Side-chain swaps in a minibinder against ThiS

The target is the thiamine biosynthesis protein ThiS from Arsenicicoccus.

Target sequence: MSVTMRLPAPLQAMVQAPPEVVLDLPADASLADALDELRRRHPTVENKVRDERGALREHVNVFVDGADVKRGAGLVTVLPQGATVIVLSAVSGG

Starting binder sequence: MKKYSEKEKEELLASLKEDYLSYIAKAGSPAEKKKIIAEYRKVMENIAENDPEFAEDLKEIAKAQ

All structures and binding effects described here are computed, not measured.

1. With arginine in place of the binder's Lys26, predicted binding is essentially unchanged. Both side chains reach from helix 1 to hydrogen-bond with target Gln12. Arginine also lies against target Pro19, without evident benefit, and the starting design is retained.

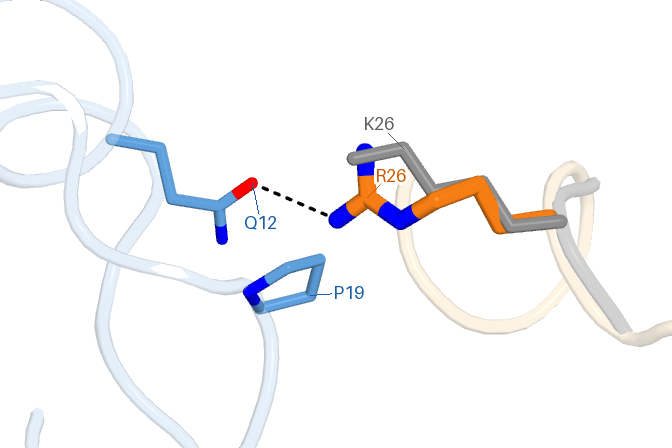
Arginine (orange) in place of binder Lys26 (gray), with target Gln12 and Pro19 (blue). These views use one predicted model apiece and draw its polar contacts as dashes; the description keeps to bonds found in a majority of the models.

2. Glutamate in place of binder Asp19, in helix 1, comes out level with the starting design in the prediction. The longer acid keeps the hydrogen bond to the backbone of target Ala9 and the contacts with target Pro8 and Leu88. It gains packing against Ala9 while binder Glu18 loses it, apparently an even trade. Aspartate stays.

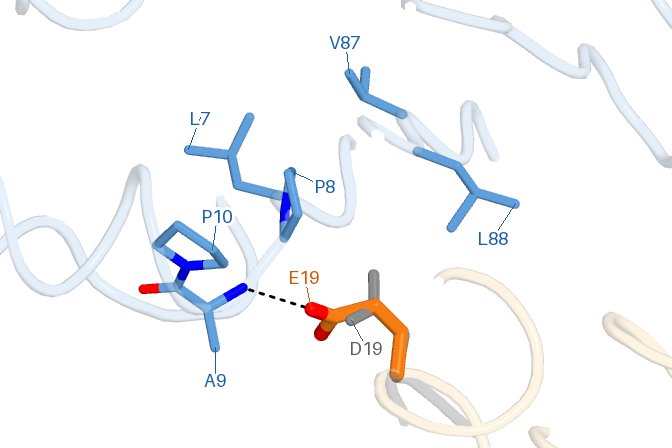
Glutamate in place of binder Asp19, near target Pro8, Ala9 and Leu88.

3. The predicted effect of histidine in place of binder Leu16 is neutral. Leucine in helix 1 makes a hydrophobic contact with target Leu88, which histidine only grazes. Hydrogen bonding to target Gln12 shifts from binder Lys26 to binder Ser22 and the Asp19 backbone, so gains may offset losses. The swap is not kept.

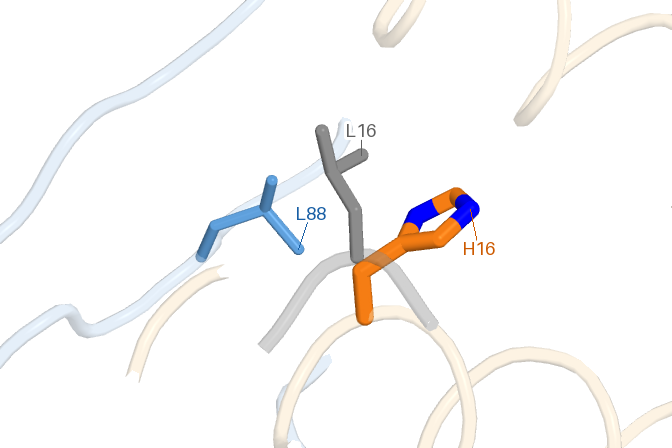
Histidine in place of binder Leu16, beside target Leu88.

4. Aspartate in place of binder Asn50, in helix 2, makes no appreciable difference to predicted binding. Asparagine rests against target Arg71, whereas aspartate, despite its complementary charge, finds no lasting partner on the target. The starting design remains the best design so far.

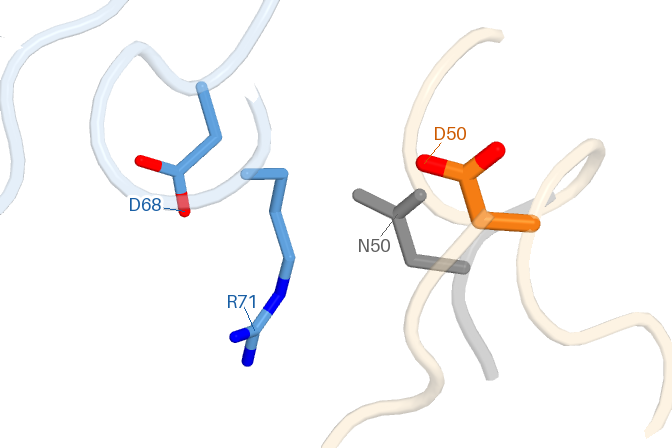
Aspartate in place of binder Asn50, with target Asp68 and Arg71.

5. This candidate has glutamate in place of Lys7, valine in place of Ile24 and glutamate in place of Lys26, all in binder helix 1, and is predicted to bind about as well as the start. Positions 7 and 24 have no persistent target contact before or after. Position 26 gives up its hydrogen bond to target Gln12, suggesting that this bond is dispensable. None of the swaps is retained.

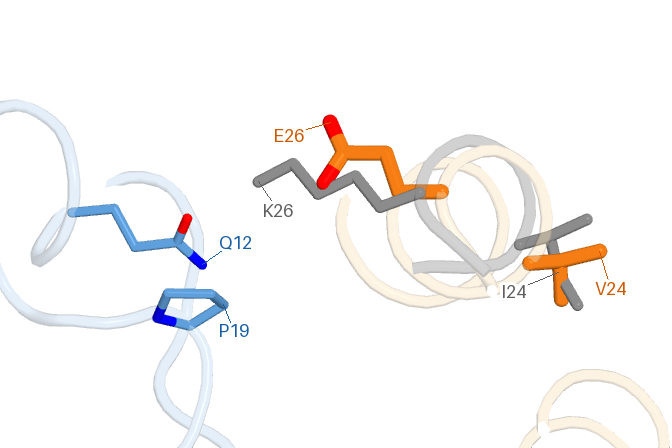
Glutamate in place of binder Lys26 and valine in place of Ile24, with target Gln12 and Pro19.

6. Tryptophan in place of binder Asn50 leaves predicted binding about where it was. The indole lies against target Arg71, as asparagine does. Aromatic rings can pair favorably with arginine, but the larger surface brings no evident advantage here, and the swap is set aside.

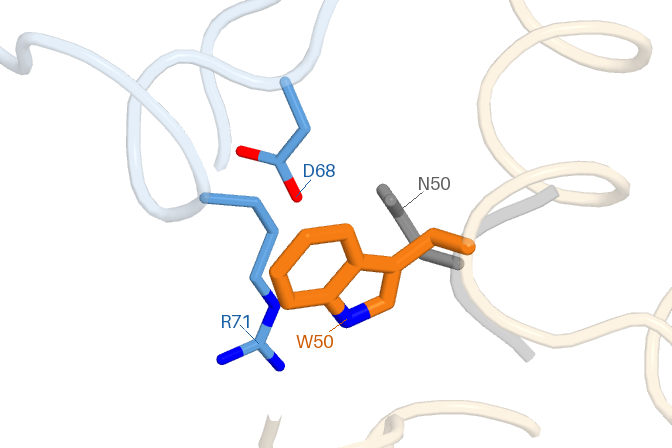
Tryptophan in place of binder Asn50, with target Asp68 and Arg71.

7. Phenylalanine in place of Lys2, in the binder's N-terminal loop, is predicted to strengthen binding. Lysine only brushes target Arg71, while the ring settles against both target Lys70 and Arg71. An uncharged aromatic face probably suits these basic side chains better than another positive charge, even though binder Asn46 loses its hydrogen bond to the backbone of target Asp68. This candidate becomes the best design so far.

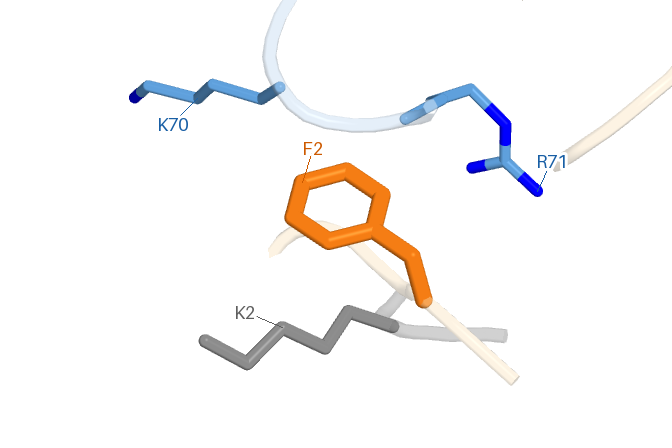
Phenylalanine in place of binder Lys2, with target Lys70 and Arg71.

8. A binder with alanine in place of Asp19, alanine in place of Val43 and phenylalanine in place of Asn46 comes out far behind in the prediction and is discarded. It cannot be placed reliably on the target, so only the former contacts are informative. Asp19 hydrogen-bonds to the backbone of target Ala9, Val43 meets target Phe63 and Gly66, and Asn46 meets target Gly66 and Ala67. Trimming the first two or crowding the third could each contribute.

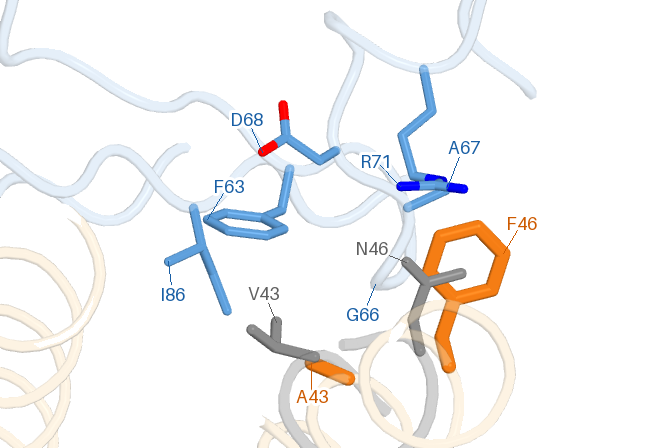
Phenylalanine in place of binder Asn46 and alanine in place of Val43, overlaid on the earlier pose near target Phe63, Gly66 and Ala67.

9. Phenylalanine in place of binder Glu39, in helix 2, is predicted to weaken binding. Glutamate forms a salt bridge with target Arg6 and a hydrogen bond with target Thr84. The ring touches both residues but can supply neither interaction, which suggests that packing alone is insufficient here. Glutamate is retained.

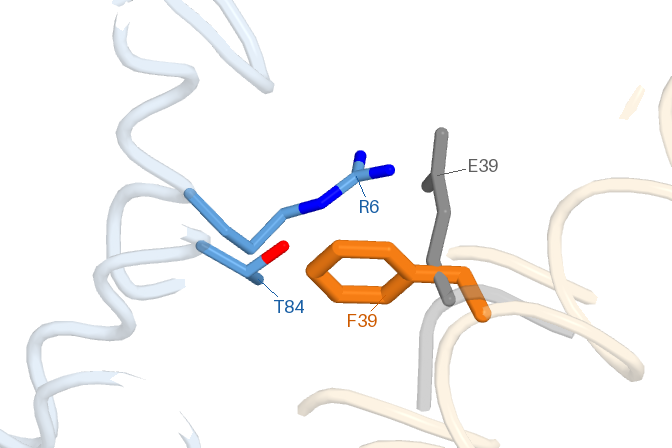
Phenylalanine in place of binder Glu39, with target Arg6 and Thr84 and the old binder overlaid on the new pose.

10. Glutamate in place of binder Leu16, isoleucine in place of Lys26 and tyrosine in place of Val43 are together predicted to destabilize the complex severely. No dependable bound arrangement emerges, and the swaps are dropped. The original residues contact target Leu88, Gln12 and Phe63, respectively. A charge beside Leu88 and a bulky ring beside Phe63 are both plausible causes, but their effects cannot be separated.

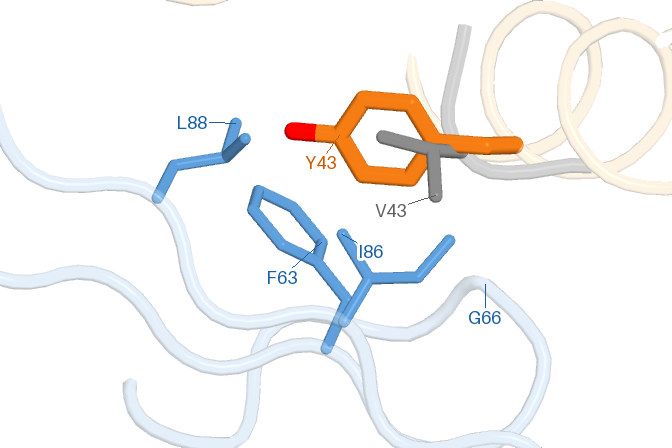
Tyrosine in place of binder Val43, overlaid on the earlier pose near target Phe63, Gly66, Ile86 and Leu88.

11. With phenylalanine in place of Leu12, phenylalanine in place of Tyr23 and tryptophan in place of Lys26, the binder ties with the best design so far in the prediction. Position 12 moves from target Asn61 and Phe63 to target Leu88. Phe23 still lies against target Arg6 and Pro19 but, lacking the hydroxyl, loses the hydrogen bonds to the target backbone at Leu7 and Pro19. Trp26 covers target Pro18, Pro19 and Glu20, perhaps compensating. The candidate is not carried forward.

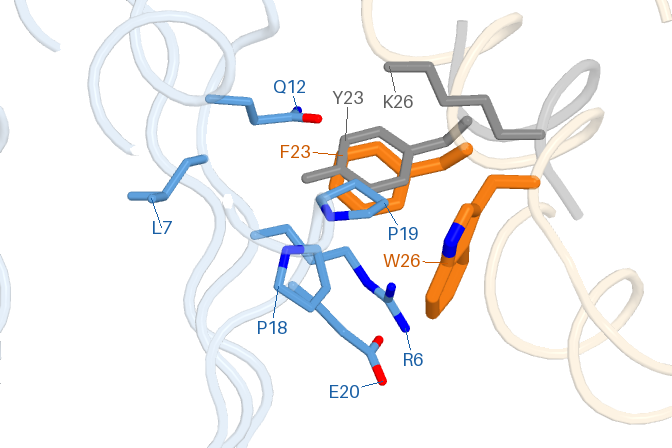
Phenylalanine in place of binder Tyr23 and tryptophan in place of Lys26, near target Arg6, Pro18, Pro19 and Glu20.

12. For tyrosine in place of binder Leu16, glutamate in place of Tyr23 and valine in place of Tyr40, the predicted effect is strongly negative. The binder's position becomes uncertain. Beforehand, Leu16 contacts target Leu88, Tyr23 contacts target Arg6 and Pro19, and Tyr40 contacts target Ile86. Disturbed packing along both helices is a likely explanation, although no single swap can be blamed. All are discarded.

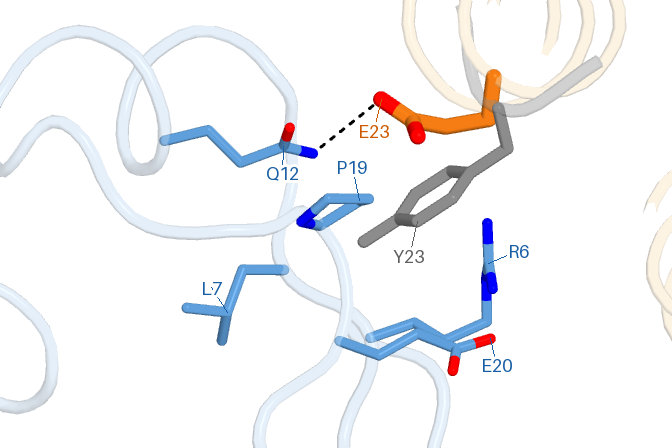
Glutamate in place of binder Tyr23, near target Arg6, Leu7, Pro19 and Glu20.

13. With arginine in place of Tyr4, in the N-terminal loop, the binder is predicted to bind more tightly. Tyrosine hydrogen-bonds to target Asp68, whereas arginine forms a salt bridge with it and a hydrogen bond with target Asn61. These interactions appear to outweigh the nearby positive charges of target Lys70 and Arg71. Arg4 joins Phe2 in the best design so far.

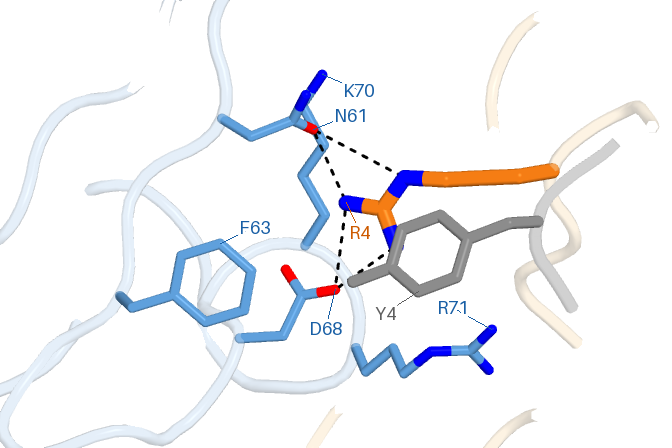
Arginine in place of binder Tyr4, near target Asn61, Asp68, Lys70 and Arg71.

14. Glutamate in place of binder Phe2 comes out behind in the prediction. Packing against target Lys70 and Arg71 disappears, along with a backbone hydrogen bond to Arg71, and the acid pairs with neither basic residue. Binder Arg4 also loses its hydrogen bond to target Asn61. Since both lysine and glutamate fare worse than phenylalanine, packing seems to matter more than charge here. Phe2 stays.

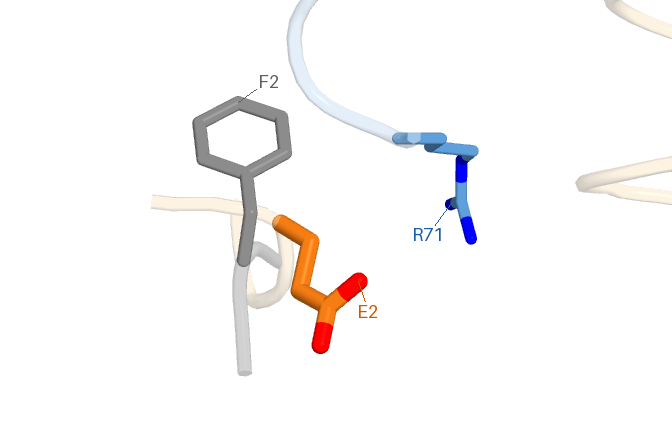
Glutamate in place of binder Phe2, with target Arg71 and the old binder overlaid on the new pose.

15. A candidate with asparagine in place of binder Glu39 is predicted to bind more weakly. The shorter, neutral amide hydrogen-bonds to target Arg6 and touches target Thr84, but the salt bridge and the hydrogen bond to Thr84 are gone. Binder Arg4 also loses its salt bridge to target Asp68. Together with the phenylalanine result, this suggests a preference for the charge and reach of glutamate, which is kept.

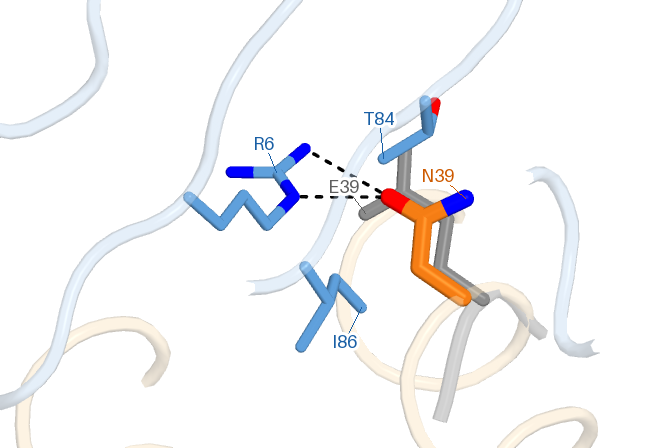
Asparagine in place of binder Glu39, with target Arg6, Thr84 and Ile86.

16. Arginine in place of Lys35, valine in place of Ile47 and histidine in place of Asn50, all in binder helix 2, are predicted to stabilize the complex greatly. Lys35 sits near the like charge of target Arg6, whereas Arg35 makes no sustained target contact, possibly easing repulsion. Val47 and His50 keep their predecessors' contacts with target Phe63 and Arg71, respectively. These modest differences do not explain so large a gain, and no swap can be credited alone. All three enter the best design so far.

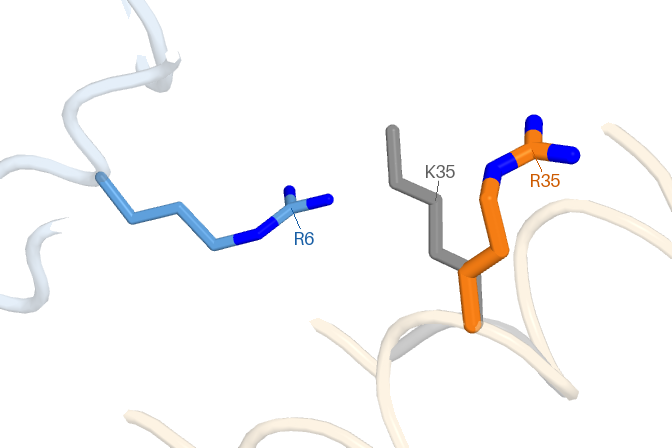
Arginine in place of binder Lys35, with target Arg6.

17. Aspartate in place of binder Glu8, tyrosine in place of Ser15 and valine in place of Asn46 are predicted to weaken binding sharply. The model gives no trustworthy placement for this candidate, which is dropped. Ser15 only skims target Leu88, Ser89 and Ala90, and there may be no room for tyrosine. The changes at position 8, near target Glu58, and position 46, against target Gly66, could also be responsible.

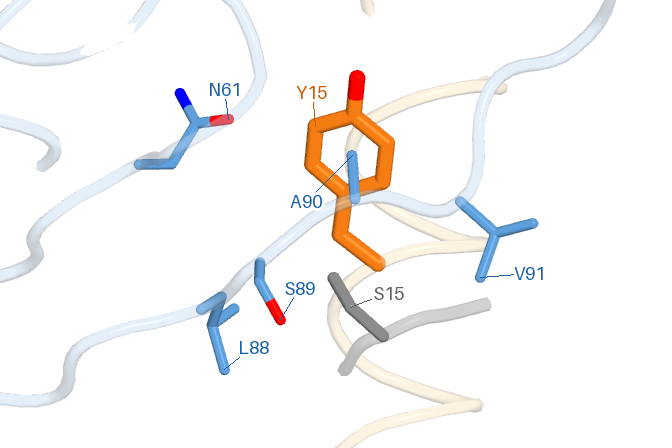
Tyrosine in place of binder Ser15, near target Leu88, Ser89 and Ala90.

18. Lysine in place of binder Glu8, in helix 1, has a large negative predicted effect. Locally, it turns a like-charge approach to target Glu58 into a salt bridge. However, binder Phe2 loses its packing against target Lys70 and Arg71, and binder Arg4 loses its hydrogen bond to target Asn61. The new pair may come at the cost of the N-terminal loop's fit, and the swap is not kept.

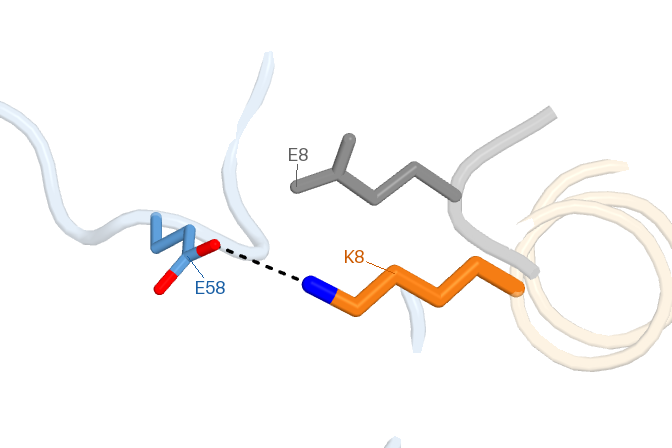
Lysine in place of binder Glu8, with target Glu58.

19. Tyrosine in place of binder Arg4, restoring the starting residue, comes out far behind in the prediction. Tyrosine hydrogen-bonds to target Asn61 and Asp68 and leans on target Lys70, but cannot form the salt bridge to Asp68. Arginine is thus favored in two different backgrounds, probably for that charge pair, and is retained.

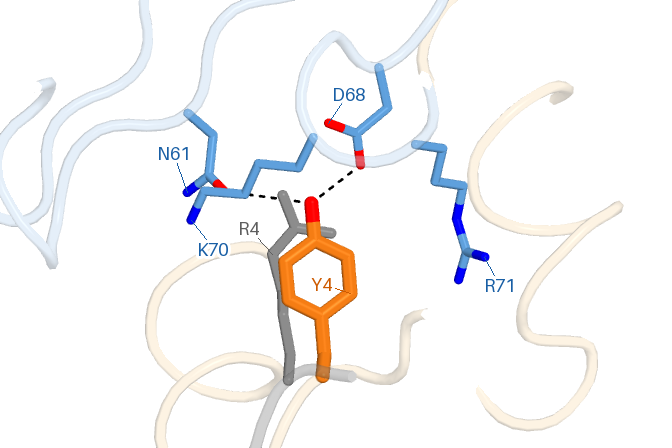
Tyrosine in place of binder Arg4, with target Asn61, Asp68, Lys70 and Arg71.

The best design overall is candidate 16, which carries Phe2, Arg4, Arg35, Val47 and His50. It is predicted to bind far more tightly than the start, and its interface is modelled with confidence.

Final binder sequence: MFKRSEKEKEELLASLKEDYLSYIAKAGSPAEKKRIIAEYRKVMENVAEHDPEFAEDLKEIAKAQ

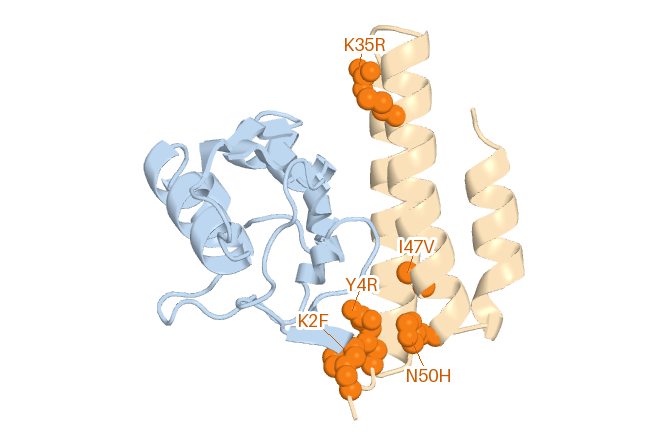
The final complex, with the target in pale blue, the binder in pale orange and side chains that differ from the start as orange spheres.

Against this target, the predictions favor an N-terminal loop with an aromatic ring at binder position 2, against target Lys70 and Arg71, and arginine at position 4, reaching target Asp68 and Asn61. They also favor glutamate at binder position 39, paired with target Arg6 and Thr84. Binder Arg35, Val47 and His50 are supported only as a set.

Between these sites, the favored design covers a hydrophobic surface: binder Leu12, Val43 and Val47 meet target Phe63, binder Leu16 meets target Leu88, and binder Tyr40 meets target Ile86. An acid at binder position 19 bonds to the backbone of target Ala9, and an aromatic ring at position 23 lies against target Arg6 and Pro19. The importance of these positions is inferred mostly from contacts and combined swaps. Binder positions 26 and 50 tolerate varied side chains.

The predictions disfavor lysine or glutamate at binder position 2, tyrosine at 4, lysine at 8, loss of the acid at 39, and simultaneous large changes of size or polarity across the central packing residues. A new salt bridge appears to help only when the surrounding contacts survive.